The target was a LexA family transcriptional regulator from Acetobacteraceae.

Target sequence: MGGGNLKVAAASGVPLGSLNNYLAGREMKASTAFRIARACGVSLEWLVTGADSGTGPVPDAAQFDEYLVVPRYDDELAAGSGSVATDQAPVEVIGVGRSLLPQSVWAARDRLVALTVRGDSMEPTLSNGDLVFVDRARERLVSGAIYVIRAGEQLLVKRLEQRIDGDLVVTSDNKRYSEQVVSAEQARQLWNGGNAPATIVGRIVWRSGATA

Starting binder sequence: DPEMIERIRKYLKEFLKKIESVKSYDEVNEAFKEFFNEVVSSVSPEQARRLNPFFFLAFVEGILQFKAKNQ

Modelled complex:
Amino acid sequence: MGGGNLKVAAASGVPLGSLNNYLAGREMKASTAFRIARACGVSLEWLVTGADSGTGPVPDAAQFDEYLVVPRYDDELAAGSGSVATDQAPVEVIGVGRSLLPQSVWAARDRLVALTVRGDSMEPTLSNGDLVFVDRARERLVSGAIYVIRAGEQLLVKRLEQRIDGDLVVTSDNKRYSEQVVSAEQARQLWNGGNAPATIVGRIVWRSGATA
Amino acid sequence: DPEMIERIRKYLKEFLKKIESVKSYDEVNEAFKEFFNEVVSSVSPEQARRLNPFFFLAFVEGILQFKAKNQ
């Protein structure tokens, strides 16, 4: 195990039928076994053979207390017809050891989803390819924090700062990109608008990725 | 052993059914522990080790079902 993080293949694509086939003693298909191995951080032969595992993982329910499991979505799926929540399956599942997470991130565990950063608009803070956790809470805006915004069929990543008058300053950390100011009324629609053409998806609360 | 497998399937169905009503990540974990303990108490330790991949798969499925209904 090369660290506290686990990666899981698209786990929503592991149907109940696959679980039943495993229970019936049938051999797992290679693709399903690969997904499980990635999810559990274990080798494929361990999963397939089981018999070598007189020394395998101890069957202890407490080990599951120590992981946070977060579904990751394809950014195209997340941005498409406007629904991460209803019909989309995650492309993989991320497992992270609890000890690696700040309490504030752990506290949001009910609401976390994961996305991959695309593009350079938030450099140097976020780089293309970074894995981020997004808190989908419908709480108040945290001024100065980084948000994922659905705008039409695109997901944008922007820093949002609220002025005293309620106007919202929308910036990219990459200074090659222009700043925008959104009126307090438009900001309210963005934050609370439901089916508005641009809406906040959530706040980025965690990042994992290589540093420059 | 067909009888063991059928018992485990029954426990799994009960676990996933319970996920329909849970309201937090912690409640998924609690439901999973009940399921886990039911299976482990009904098999030998060696059988339980052979089921370890199944336990991880079931746990992940429970979390994903919880997350899907709360998106």

All structures and binding effects described here were computed, not measured.

The first trial changed binder Asn29 to His and Phe36 to Leu, both in helix 2. Asn29 had hydrogen-bonded to target Asp65, while Phe36 lay against target Pro59, Asp60, Ala61 and Phe64. The modelled interaction got weaker, and the starting sequence remained the working design. His29 kept the hydrogen bond and reached target Phe64, but Leu36 lost Ala61 and Phe64. Leucine may have been too short to span this patch, although the histidine could also have contributed.

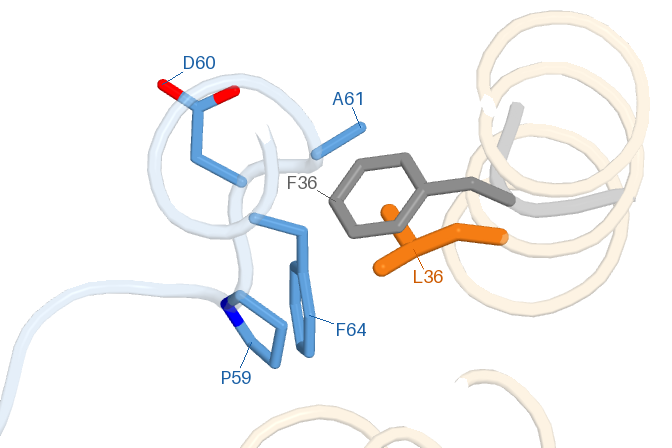
Binder Phe36 to Leu beside target Pro59, Asp60, Ala61 and Phe64, with the old side chain gray, the new one orange and target residues blue. Throughout, dashed lines are the polar contacts of just the one model drawn; some don't hold up in repeat predictions, and the text doesn't count them.

Next came binder Lys23 to Asn, in a loop, and Arg50 to Met, in helix 3. Lys23 had only grazed target Asp110, and the backbone of Arg50 hydrogen-bonded to target Tyr22. The prediction was essentially unchanged, and neither replacement was kept. Both contacts survived, plausibly because a glancing touch and a backbone bond depend little on the side chain.

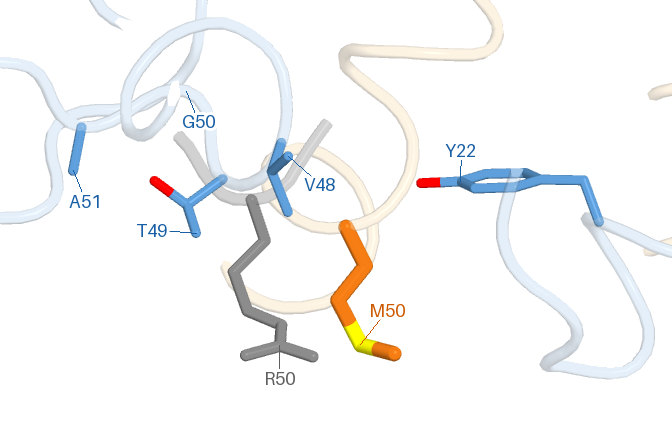
Binder Arg50 to Met near target Tyr22, Thr49 and Gly50.

The third trial paired Asp26 to Glu with Phe32 to Trp in binder helix 2. Asp26 had formed a salt bridge with target Arg109, and Phe32 rested on target Phe64. This variant came out far behind in the prediction, with no reliable placement on the target. Since glutamate preserved the charge, crowding by the larger tryptophan seemed the likelier cause.

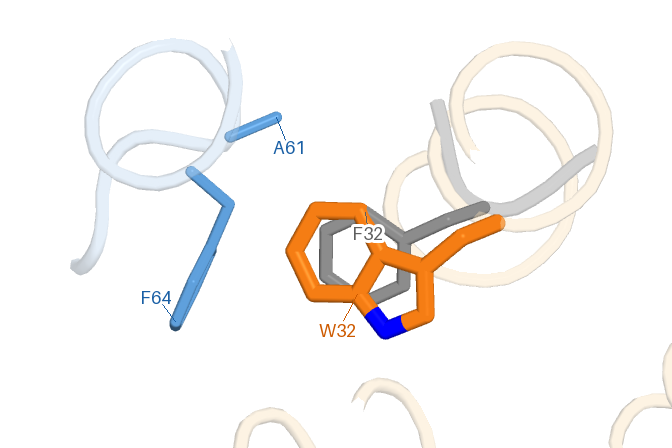
Binder Phe32 to Trp beside target Ala61 and Phe64.

Binder Phe32 to Tyr was then combined with Phe36 to Met. Both original rings had touched target Phe64, with Phe36 also covering target Pro59 through Ala61. The modelled interaction became far weaker, and the binding geometry was uncertain. Two discarded variants had now altered Phe32, suggesting that its site tolerated neither extra bulk nor a hydroxyl, though neither change was tested alone.

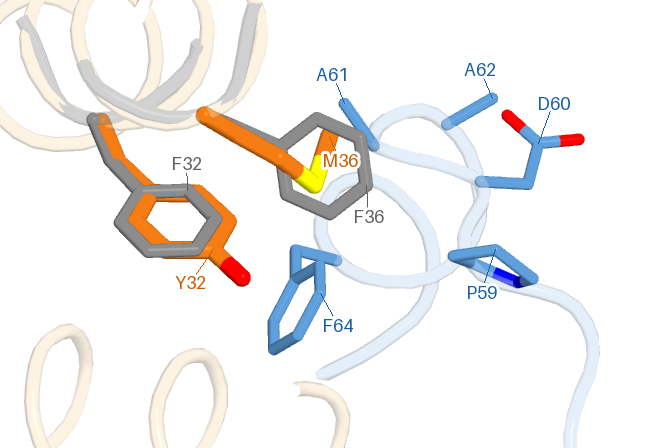
Binder Phe32 to Tyr and Phe36 to Met, laid onto the earlier design's pose, near target Pro59, Ala61 and Phe64.

The fifth trial changed binder Tyr25 to Gln in helix 2 and Gln71 to Asp at the C terminus. Tyr25 had nestled against target Leu68 and Arg109 and hydrogen-bonded to the backbone of target Val69. Gln71 had bonded to the backbone of target Ala85. The pair fell far behind in the prediction and gave no dependable complex. Losing the broad tyrosine ring probably removed an anchor, but the new terminal charge could also have mattered.

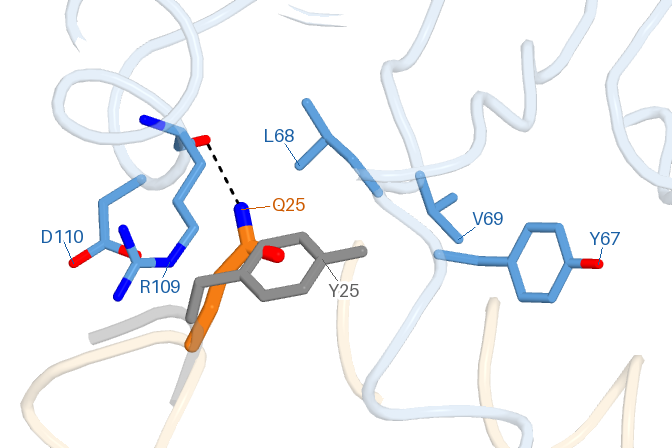
Binder Tyr25 to Gln among target Leu68, Val69, Arg109 and Asp110.

In binder helix 3, Asn52 to Gly accompanied Phe56 to Met. Asn52 had touched target Trp46, and Phe56 met target Cys40, Gln63 and Phe64. A far weaker modelled interaction ruled the pair out. No trustworthy arrangement remained to inspect, but glycine may have loosened the helix, and flexible methionine may have filled the ring's place poorly.

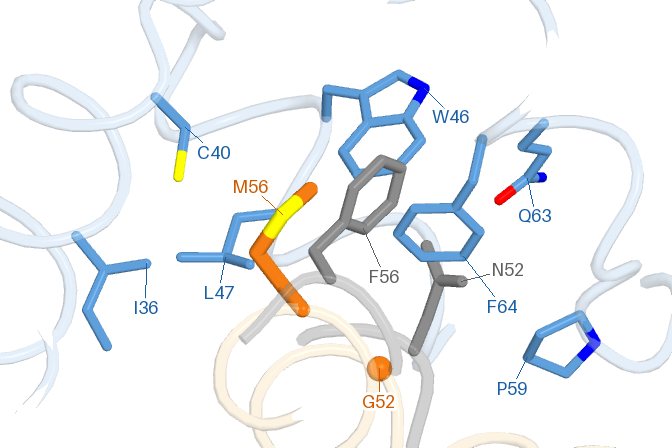
Binder Asn52 to Gly and Phe56 to Met near target Cys40, Trp46, Gln63 and Phe64.

The seventh trial joined Ser24 to Leu, in a binder loop, with Lys67 to Ala in helix 3. Ser24 had brushed target Asp110. Lys67 had lain against target Pro71 and hydrogen-bonded to the target backbone at Arg109 and Leu112. The variant came out behind in the prediction and was dropped. The binder shifted, with Leu24 settling against Asp110 and Ala67 still touching Pro71. The added packing apparently could not repay the loss of lysine's hydrogen bonds.

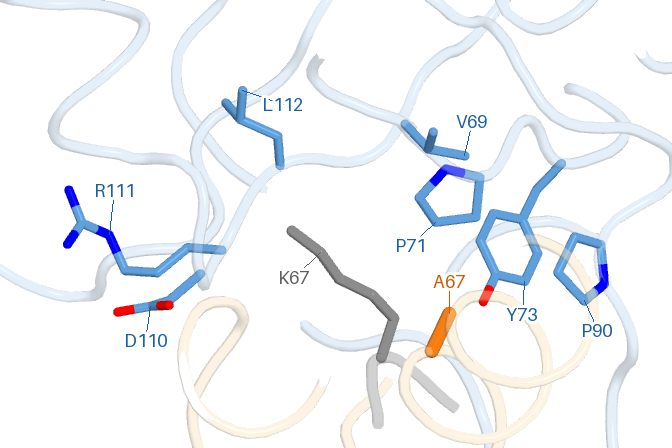
Binder Lys67 to Ala near target Pro71, Asp110 and Leu112.

Binder Asp1 to Ser was tried with Phe56 to Ile. The N-terminal Asp1 had no lasting target contact, whereas Phe56 sat against target Cys40, Gln63 and Phe64. The modelled interaction got stronger, and this variant became the working design. Ile56 retained Cys40 and Phe64 and exchanged Gln63 for target Ile36, while binder Arg49 reached target Gly50. A compact, branched side chain may have suited this hydrophobic site. Ser1 made no steady contact, though an indirect contribution could not be excluded.

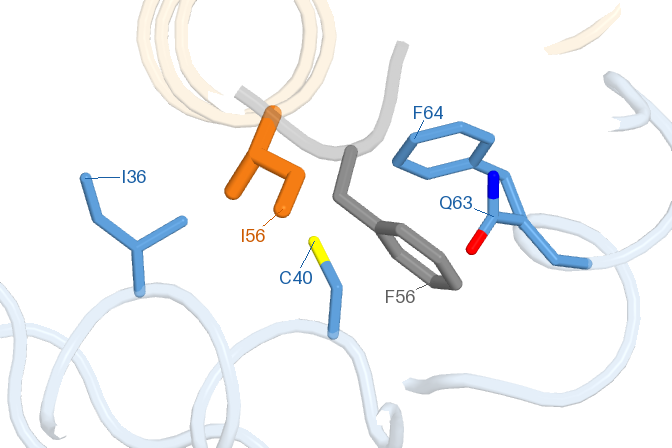
Binder Phe56 to Ile among target Ile36, Cys40, Gln63 and Phe64.

The ninth trial changed binder Tyr11 to Asp, in helix 1, and Gln71 to Leu. Tyr11 had no regular partner on the target. Gln71 had touched target Ala85 and Thr86, bonding to the backbone of the former. The pair came out ahead in the prediction and was carried forward. The binder shifted, Leu71 met target Tyr73, Val84 and Arg136, and binder Lys67 gained a hydrogen bond to the backbone of target Asp110. These gains may have outweighed lost contacts, including those with target Leu23 and Cys40, but the role of Asp11 was unresolved.

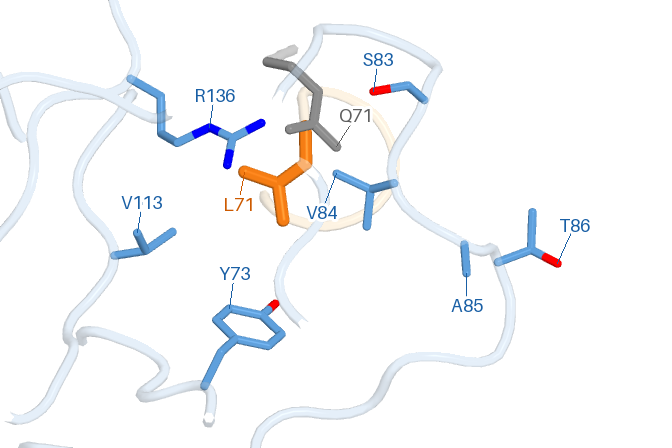
Binder Gln71 to Leu near target Tyr73, Val84, Ala85 and Arg136.

Binder Asn29 to Leu followed, together with Lys69 to Leu in helix 3. Asn29 had hydrogen-bonded to target Asp65, and Lys69 had no persistent target contact. The modelled interaction strengthened, so both replacements entered the working design. In the repositioned complex, Leu29 gave up the hydrogen bond and leaned on target Phe64, while binder Ile5 touched target Leu23. Leu69 still lacked a steady partner. Nonpolar cover for Phe64 was a plausible explanation, as was leucine's preference for helices.

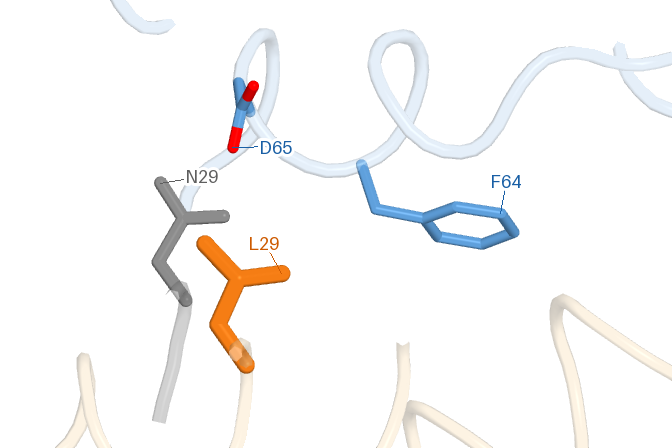
Binder Asn29 to Leu beside target Phe64 and Asp65.

The eleventh trial placed Phe59 to Val and Glu61 to His in binder helix 3. Phe59 had bridged target Phe64 and Val69, and Glu61 touched target Ser12. The prediction put this variant behind, and it was set aside. Val59 reached only Phe64, His61 found no stable partner, and binder Leu29 lost its contact with Phe64. Shrinking the ring probably loosened the hydrophobic cluster, although His61 may have shared the cost.

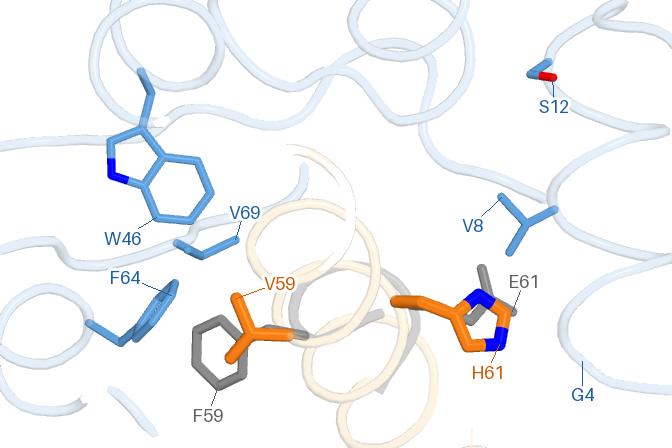
Binder Phe59 to Val and Glu61 to His near target Ser12, Phe64 and Val69.

On the same binder helix, Leu57 to Asp was paired with Leu64 to Lys. Leu57 had contacted target Pro15 and Ile36, and Leu64 sat among target Pro71, Pro90 and Val93. The modelled interaction weakened greatly, leaving the working design in place. No credible binding position emerged, probably because these nonpolar surfaces offered nothing to compensate for stripping water from charged groups.

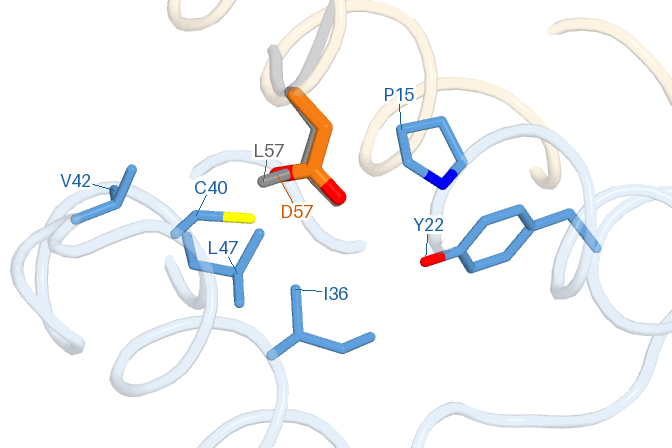
Binder Leu57 to Asp, laid onto the earlier design's pose, near target Pro15, Tyr22 and Ile36.

The thirteenth trial changed binder Lys33 to Arg, in helix 2, and Leu64 to Gly. Lys33 had touched target Ala61 and formed a salt bridge with target Asp65, while Leu64 covered target Pro71, Pro90 and Val93. The variant landed far behind in the prediction and was discarded. Arg33 preserved lysine's contacts, but Gly64 held none and the binder shifted. The vacated hydrophobic patch was the likelier cause.

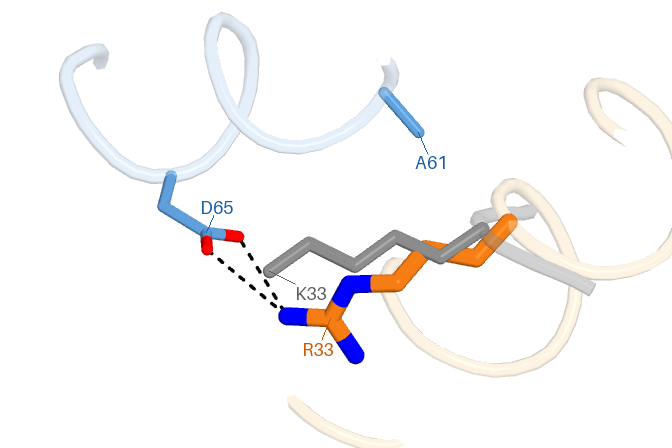
Binder Lys33 to Arg beside target Ala61 and Asp65.

Binder Phe36 to Met returned alongside Phe66 to Trp in helix 3. Phe36 had spanned target Pro59, Asp60, Ala61 and Phe64, and Phe66 touched target Asp110. The variant came out about level in the prediction and was not adopted. Both new side chains kept those partners, although binder Lys67 lost its bond to Asp110. Methionine seemed to supply the reach that leucine had lacked, which also pointed toward Tyr32 as the difficulty in the fourth trial.

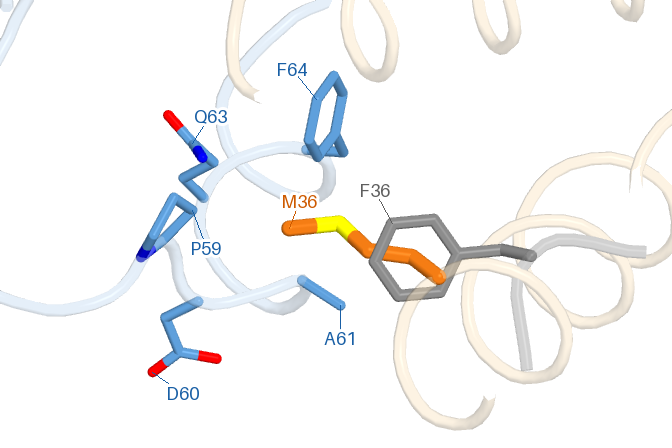
Binder Phe36 to Met beside target Pro59, Asp60, Ala61 and Phe64.

The fifteenth trial combined binder Asp26 to Tyr with Arg49 to Val. Asp26 had formed a salt bridge with target Arg109. Arg49, in helix 3, had stretched along target Asp52, Gly56, Pro57 and Pro59, hydrogen-bonding to that loop's backbone at Gly54 and Gly56. The modelled interaction got far weaker, and neither replacement was retained. Tyr26 hydrogen-bonded to Arg109 and touched target Leu68 and Asp110, but Val49 scarcely reached the loop. The binder shifted, and its Tyr25 lost Leu68 and the bond to target Val69. Either releasing the loop or displacing Tyr25 could have been responsible.

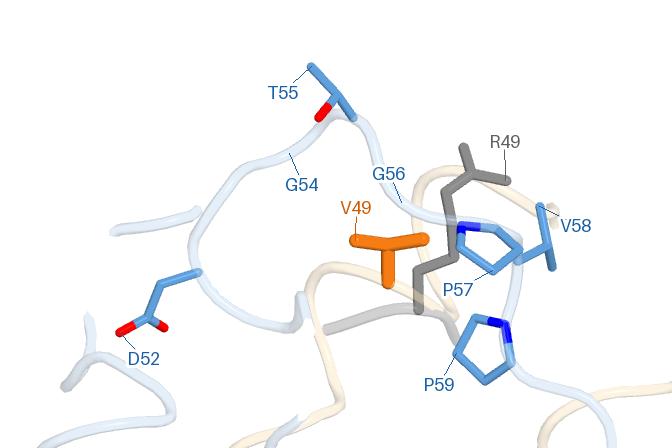
Binder Arg49 to Val near target Asp52, Gly54, Gly56, Pro57 and Pro59.

The best design was therefore that of the tenth trial, far ahead of the start in the prediction. It carried Asp1 to Ser, Tyr11 to Asp, Asn29 to Leu, Phe56 to Ile, Lys69 to Leu and Gln71 to Leu. In its confidently modelled complex, binder Ile56 lay against target Trp46 and Phe64, and binder Leu71 against target Arg111 and Val113.

Final binder sequence: SPEMIERIRKDLKEFLKKIESVKSYDEVLEAFKEFFNEVVSSVSPEQARRLNPFFILAFVEGILQFKALNL

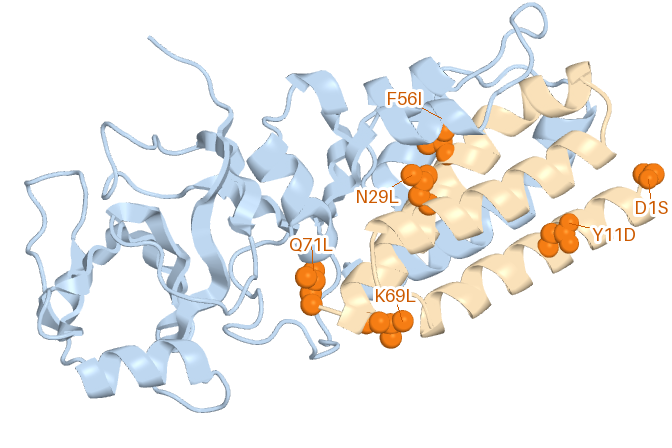
The whole final complex, with the target pale blue, the binder pale orange and side chains that differ from the start as orange spheres.

Overall, the predictions favored surrounding target Phe64 with nonpolar binder side chains: Leu29, Phe32, Ile56, Phe59, and phenylalanine or methionine at position 36. They also favored leucine at binder positions 57, 64 and 71. Around this hydrophobic face, they favored keeping binder Tyr25, Arg49 and Lys67, whose long side chains hydrogen-bonded to the target backbone, along with the salt bridges from binder Asp26 and Lys33 to target Arg109 and Asp65. Because replacements came in pairs, these individual preferences remained inferences. On that evidence, the changes to avoid in the binder were a larger or more polar ring at 32, charges at 57 or 64, glycine within helix 3, and shorter side chains at 25, 49, 59 or 67.